# Fitting a nanobody to a SirA family protein

How can one binder satisfy both oily and charged side chains when they lie close together? That was the problem posed by this site on a SirA family protein from Azospirillum. Leucines, a valine and a phenylalanine shared a mostly helical surface with arginine, lysines and an aspartate, beside a short loop.

Target sequence: MSDHPLDTKGLQCPLPVLRARKAMKAIAVGDTLTVEATDPGSRKDFPAFCDATGNRLLSVEEVGGVLRFVIERLV

Starting nanobody (VHH): QVQLQESGGGLVQPGGSLRLSCAASGSTSSIFVMGWYRQAPGKQRELVAAISITGTTHYADSVKGRFTISRDNAKNTVYLQMNSLKPEDTAVYYCTADDLPHDADYWGQGTQVTVSS

Co-folded model of the target and the binder:
């Protein structure tokens, strides 16, 4: 299991989830993608993205205006 | 397996308004992002606006404050309200739908918007 960073700070939703789709294809099943985002809409988009794609949202954190989503690739 | 049907294009004077519509039909249950791209003659295609199923929206800087994207999830229809139109908005506008679970993109045939005196 490896973690892969993805930086989407400064991008407006739904652009971060479009970037996450591309990044998820490049990692192995069982790996994690850690997404940083600043658009507050990401709090709606990423849970919905995980539900829609069948992947698991492991955590959501916010530090200093930056949201961090950790997503496990299951499929 | 998704078909997109656009409507609402046309000729309008500078400062005028148009409303574009795009209805998606077929296997639409997994469409996550819908949006609009445009292509002017001799230019590359550019993203104009996008909206996710949760209602998050993005606009190109050139259209912010003038264009509004909206979506009726029950009808699988996306709208683009275009106000304060300028000659530089002249382009073919394409509706798009992204099926994120299946990694597939769908495109409409395009509708012409012409802004001219």

Residues are numbered sequentially along each chain, without an antibody numbering scheme. Every structure and every effect on binding described here was computed, and none was measured.

In the starting model, the binder's CDR1 placed F32 against target V17, A48, F49 and A52. CDR2 met the target's Q12–L15 loop and hydrogen-bonded to its D45, while CDR3 brought aspartates up to target R21 and K25. Each trial made one substitution in the best design so far.

## 1. A104S

A104S left the predicted stability of the complex about unchanged. This CDR3 position only grazed target R21, as either alanine or serine, so the added hydroxyl apparently had little to work with. The starting design was retained.

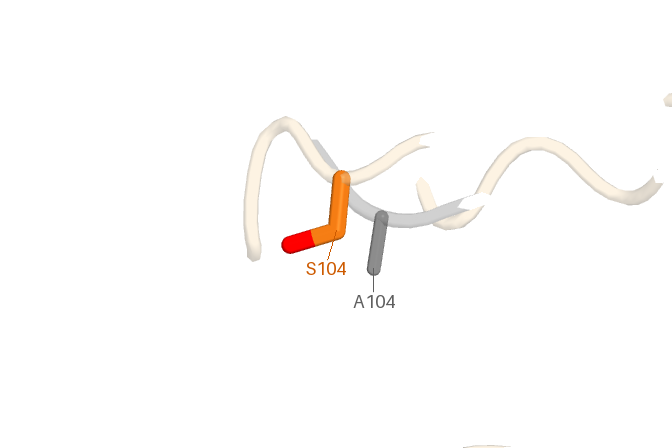
A104S with no target residue near enough to draw; in all close-ups the old side chain is gray, the new one orange and target residues blue. Each close-up shows one of several predicted models, with close polar atoms joined by dashes; the discussion ignores those that don't recur across predictions.

## 2. F32L

Checked in silico, F32L looked like a downgrade. The CDR1 phenylalanine had rested against target V17, A48, F49 and A52, and the leucine variant could not be placed reliably. Leucine is also hydrophobic, but probably could not cover this patch as a broad ring did. F32 stayed.

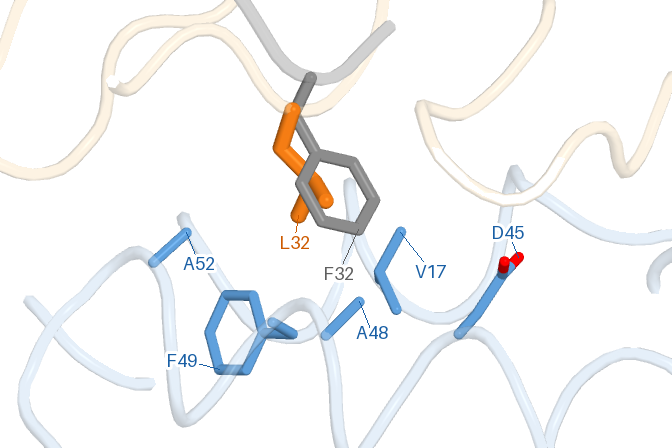
F32L near target V17, D45, A48, F49 and A52.

## 3. D98E

With D98E, modelled binding held about steady. The longer CDR3 acid kept its contact with target L18 and reached R21 to form a salt bridge, while binder P101 picked up target T53. An exposed ion pair often barely repays the cost of shedding water, which may explain the lack of gain. The substitution was set aside.

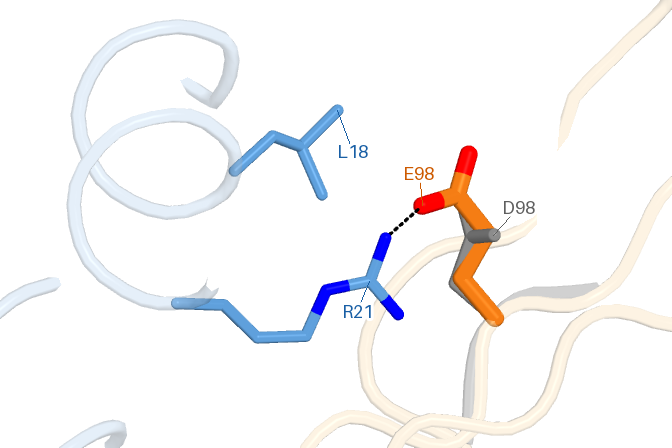
D98E beside target L18 and R21.

## 4. T54D

The T54D variant's predicted grip was far looser than before. In CDR2, threonine had touched target K44, shared a backbone hydrogen bond with it and hydrogen-bonded to D45. The variant had no trustworthy pose, but a carboxylate next to target D45 would plausibly be repelled despite the nearby lysine. It was rejected.

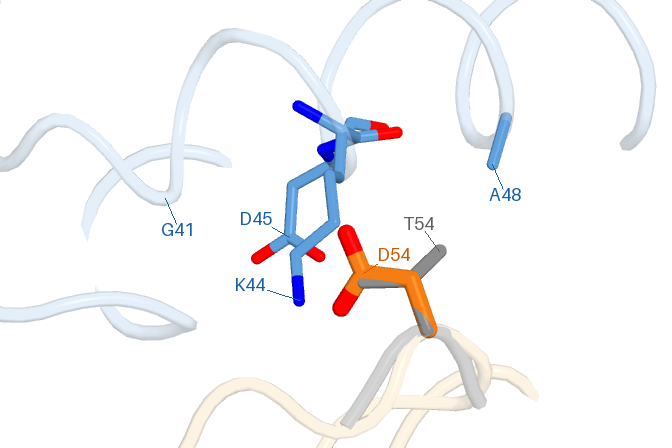
T54D laid onto the earlier design's pose, with target G41, K44, D45 and A48.

## 5. T54V

T54V stabilized the predicted complex. Valine has threonine's branched shape, with a methyl replacing the hydroxyl. The hydrogen bonds to target K44 and D45 disappeared, and valine lay against both residues. Nonpolar contact seemed to serve better here, perhaps because binder S52 and T56 already offered hydroxyls to D45. This became the best design so far.

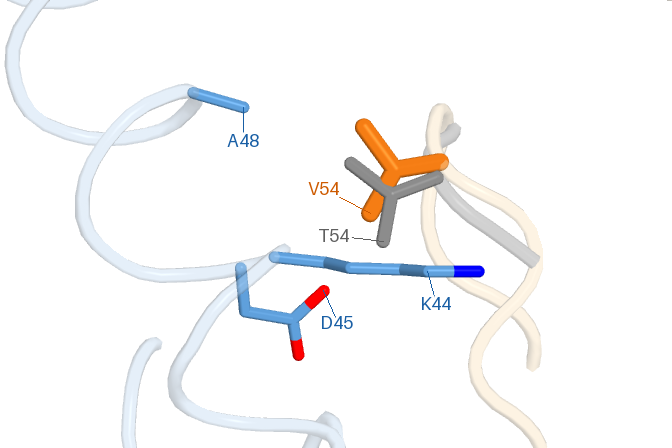
T54V with target K44, D45 and A48.

## 6. T56S

In silico, T56S came out as a downgrade from the T54V design. Serine preserved this CDR2 position's hydrogen bond to target D45 and its contact with C13, but no longer fitted snugly against G41 and D45. Threonine's methyl group probably supplied that fit, and T56 was kept.

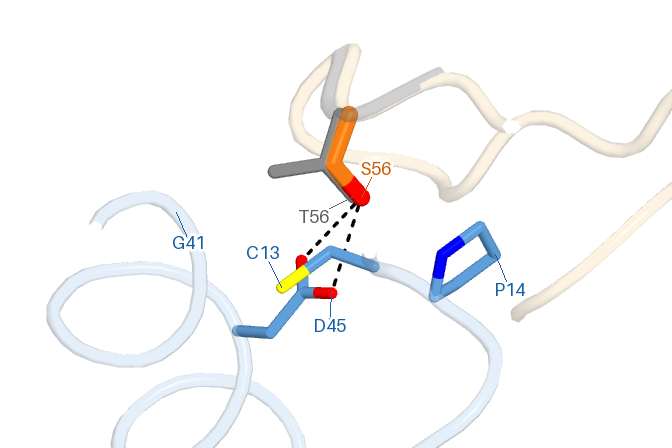
T56S among target C13, P14, G41 and D45.

## 7. L100K

Modelled binding dropped sharply with L100K. The CDR3 leucine had leaned against target R21 and F49, and the lysine variant yielded no dependable arrangement. Putting a positive charge beside an arginine while giving up a hydrophobic contact was the likely cause. L100 remained.

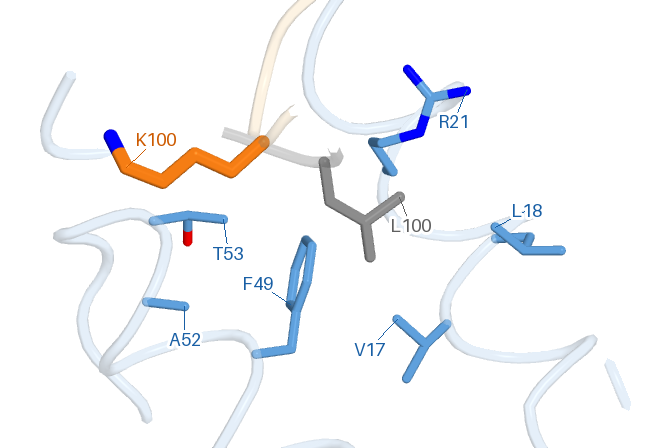
L100K with target V17, L18, R21, F49, A52 and T53.

## 8. D98H

The D98H variant's computed grip was far tighter than before. In the T54V design, D98 had touched target L18 and formed a salt bridge with R21. Histidine kept only the L18 contact, and a largely neutral ring may suit that leucine better than either acid did.

The interface also shifted elsewhere. Binder A50 and H58 reached target C13, and T56 hydrogen-bonded to the G41 backbone, while binder V33, S52 and H58 lost touch with target L18, P14 and L15, respectively. These exchanges did not clearly account for so large a gain. T54V/D98H became the best design so far.

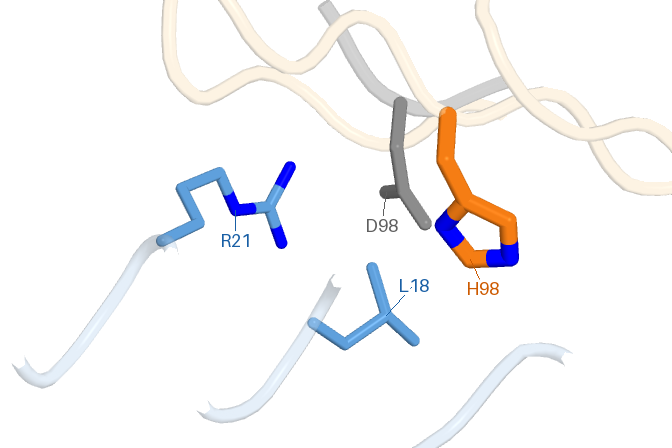
D98H beside target L18 and R21.

## 9. T56S

Made in the T54V/D98H design, T56S strongly destabilized the predicted complex. Serine again held on to target C13 and the D45 hydrogen bond, but lost the close fit against G41 and D45, along with the bond to the G41 backbone. Neighboring contacts rearranged without making up the loss. This strengthened the case for the methyl group, and threonine stayed.

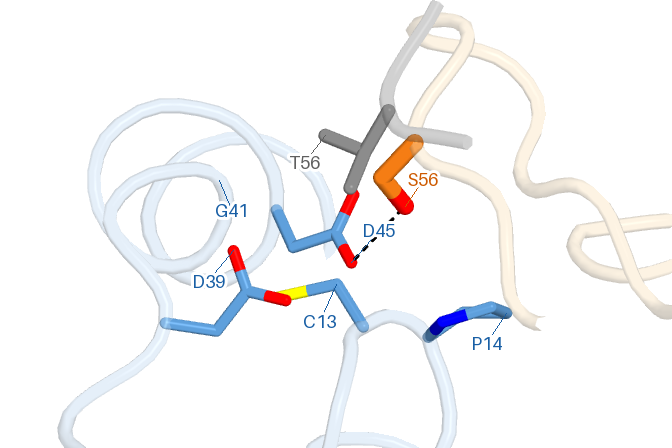
T56S among target C13, P14, D39, G41 and D45.

## 10. L100R

Checked computationally, L100R looked like a major downgrade. Leucine had by now been touching target V17 as well as R21 and F49, whereas arginine gave no credible pose. As with lysine, a cation seemed ill suited to an oily spot bordered by a positive charge. The variant was discarded.

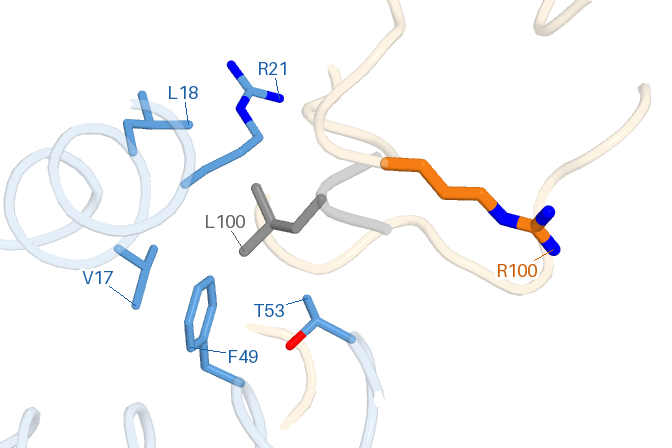
L100R laid onto the earlier design's pose, with target V17, L18, R21, F49 and T53.

## 11. F32L

When F32L was tried in the T54V/D98H design, modelled binding fell steeply. Phenylalanine had spanned target V17, D45, A48, F49 and A52, but leucine reached only F49 and A52. Contacts around CDR2 shifted too. The smaller side chain appeared to leave much of the patch uncovered, so F32 was retained.

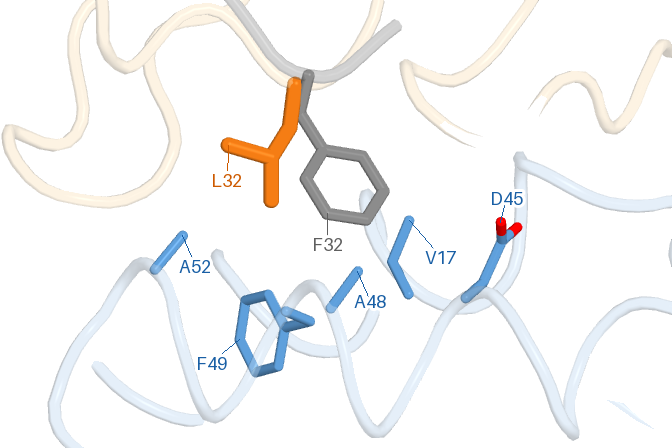
F32L against target V17, D45, A48, F49 and A52.

## 12. V54R

The V54R variant's expected grip was about the same as before. Arginine lay along target K44 and A48 and restored the backbone hydrogen bond to K44, but gave up valine's contact with D45. Binder F32 also lost target A52. Arginine's hydrocarbon stem may have stood in for valine, at a position that accepted a positive charge far better than a negative one. V54 stayed.

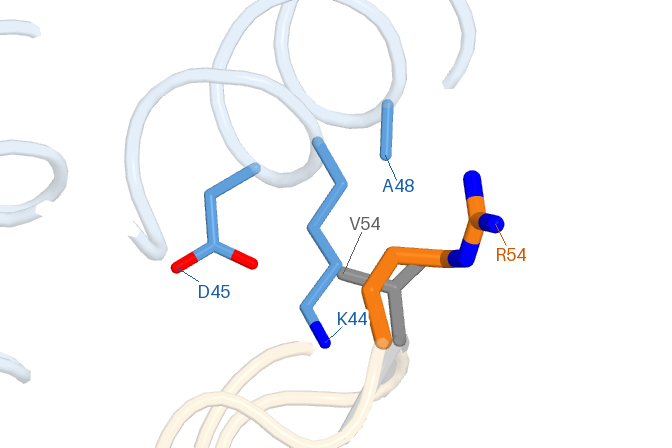
V54R with target K44, D45 and A48.

## 13. H58Y

H58Y made the predicted complex more stable. The CDR2 histidine had hydrogen-bonded to target Q12 and touched Q12 and C13. Tyrosine lost that hydrogen bond but lay against Q12 and L15, and its main chain bonded to that of C13. Binder Y59 added a backbone hydrogen bond with Q12.

Binder V33 and S52 regained target L18 and P14, although some contacts were lost, including the bond from binder T56 to target G41. The larger ring probably seated CDR2 better along the target's loop. T54V/D98H/H58Y became the best design so far.

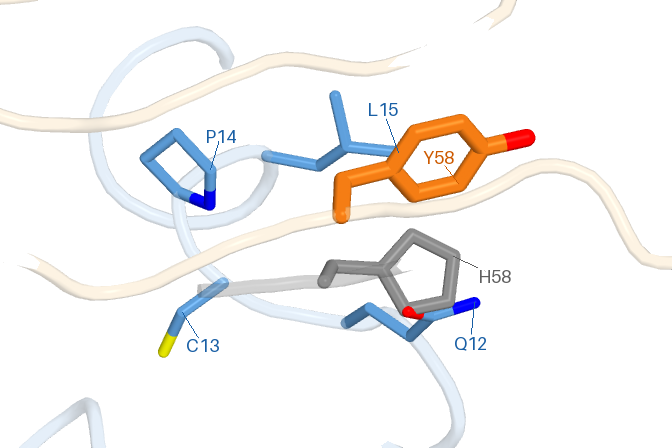
H58Y along target Q12, C13, P14 and L15.

## 14. F32R

In silico, F32R was a severe downgrade. The ring's contacts with target V17, A48, F49 and A52 gave way to a complex that could not be modelled with confidence. A charged group presumably found little compensation on this nonpolar patch, and the substitution was dropped.

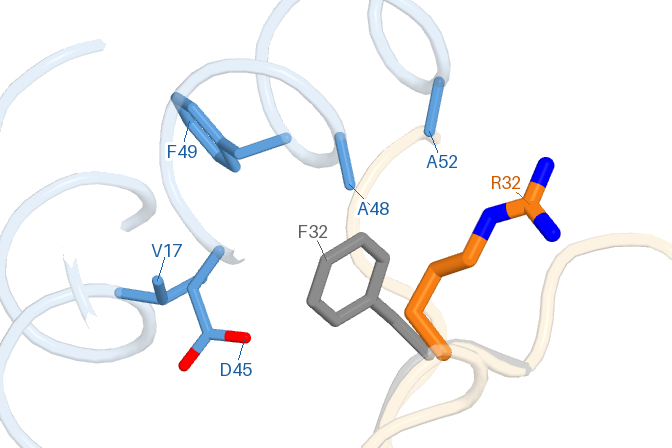
F32R near target V17, D45, A48, F49 and A52.

## 15. F32L

With F32L in the T54V/D98H/H58Y design, modelled binding declined. Leucine touched only target A52, giving up V17, A48 and F49. The gains made elsewhere had evidently not removed the need for a broad side chain here, so F32 stayed.

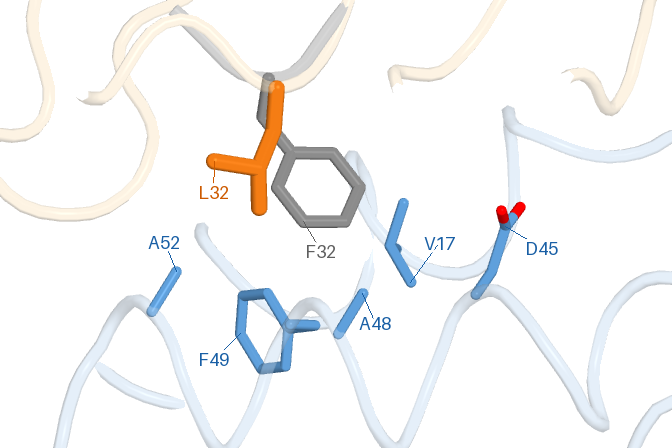
F32L with target V17, D45, A48, F49 and A52.

## 16. S52M

The S52M variant's predicted grip was much looser. In CDR2, serine had touched target P14 and hydrogen-bonded to D45. Methionine contacted C13, P14, V17 and D45, but could not supply that bond. Binder V33 also lost target L18, T56 lost G41, and Y58 lost its main-chain bond to C13. Despite its wider reach, methionine probably crowded the interface and deprived D45 of a polar partner. S52 was kept.

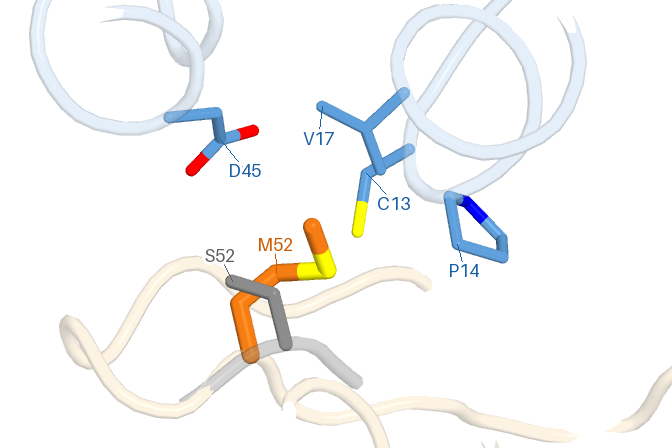
S52M among target C13, P14, V17 and D45.

## 17. D103E

D103E destabilized the computed complex. The CDR3 aspartate had formed salt bridges with both target R21 and K25. Glutamate still touched both but paired only with K25, suggesting that the extra methylene carried the charge out of position. D103 remained.

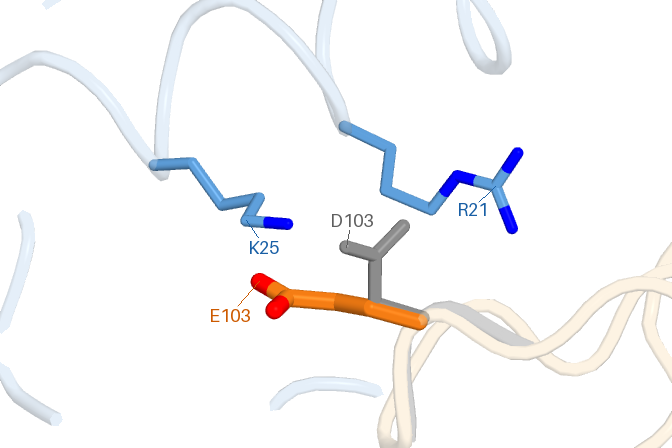
D103E facing target R21 and K25.

## 18. F32Y

Checked in silico, F32Y looked like a large downgrade. Tyrosine kept target V17 and A48 and gained a hydrogen bond to D45, but lost F49 and A52. Binder P101 also came away from target A52 and T53. Accommodating the hydroxyl may have drawn the ring off its hydrophobic seat. The variant was rejected.

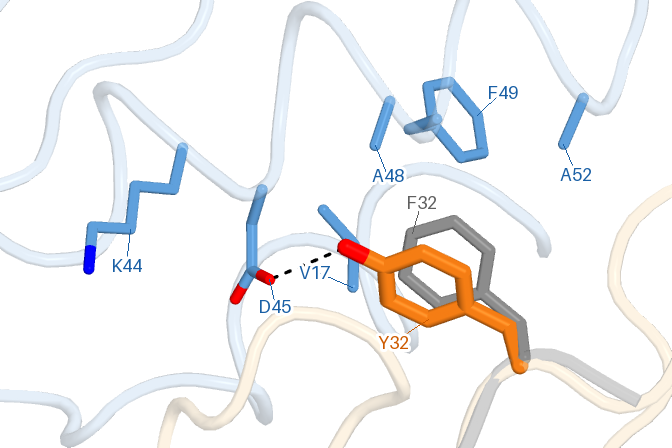
F32Y with target V17, K44, D45, A48, F49 and A52.

## 19. A104I

With A104I, modelled binding stayed about level. Isoleucine, like alanine and serine, merely brushed target R21, and a new contact between binder D103 and target K22 brought no evident benefit. The position seemed too peripheral to matter much, and alanine was retained.

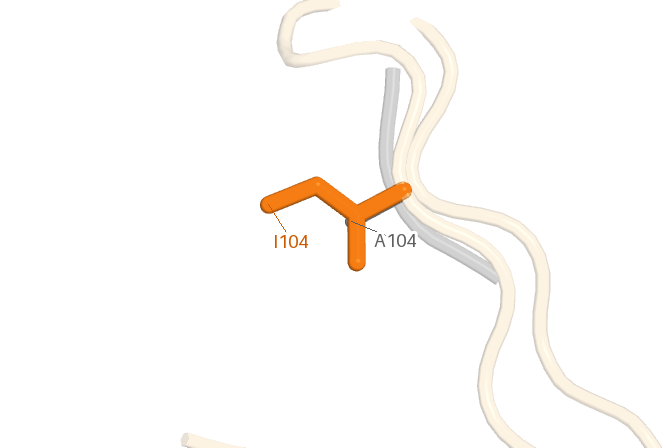
A104I, with no target residue close enough to be drawn.

## The final design and what the target wants

The best design overall was T54V/D98H/H58Y. It had a confidently modelled interface and was predicted to bind far better than the starting nanobody.

Final sequence: QVQLQESGGGLVQPGGSLRLSCAASGSTSSIFVMGWYRQAPGKQRELVAAISIVGTTYYADSVKGRFTISRDNAKNTVYLQMNSLKPEDTAVYYCTAHDLPHDADYWGQGTQVTVSS

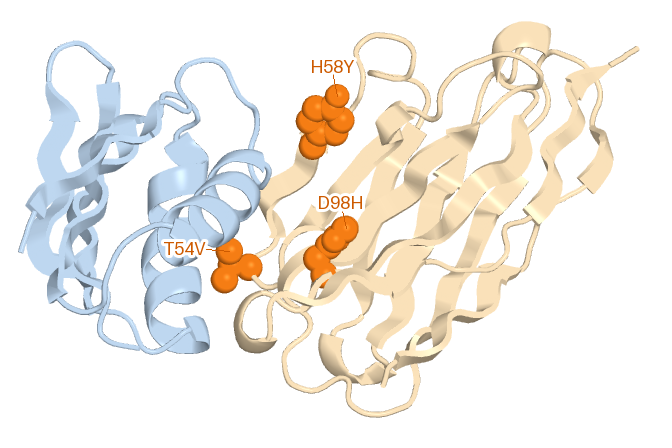
The whole final complex, with the target pale blue, the binder pale orange and the side chains that differ from the start as orange spheres.

The predictions favored a hydrophobic center, with binder F32 covering target V17, A48, F49 and A52, and binder L100 alongside it. In CDR2, they favored a small hydroxyl at 52 and threonine at 56, both bonding to target D45. Valine suited position 54, where arginine did about as well, and tyrosine at 58 suited the target's loop. In CDR3, histidine outperformed the acids at 98, beside target L18, while the short aspartate at 103 paired with both target R21 and K25. Position 104 was indifferent to the substitutions tried.

The predictions argued against leucine, arginine or tyrosine at binder position 32, a positive charge at 100 and aspartate at 54. They also disfavored added bulk at 52, removing the methyl at 56 and lengthening the acid at 103. On this surface, close fit appeared to matter more than simply adding hydrogen bonds or salt bridges.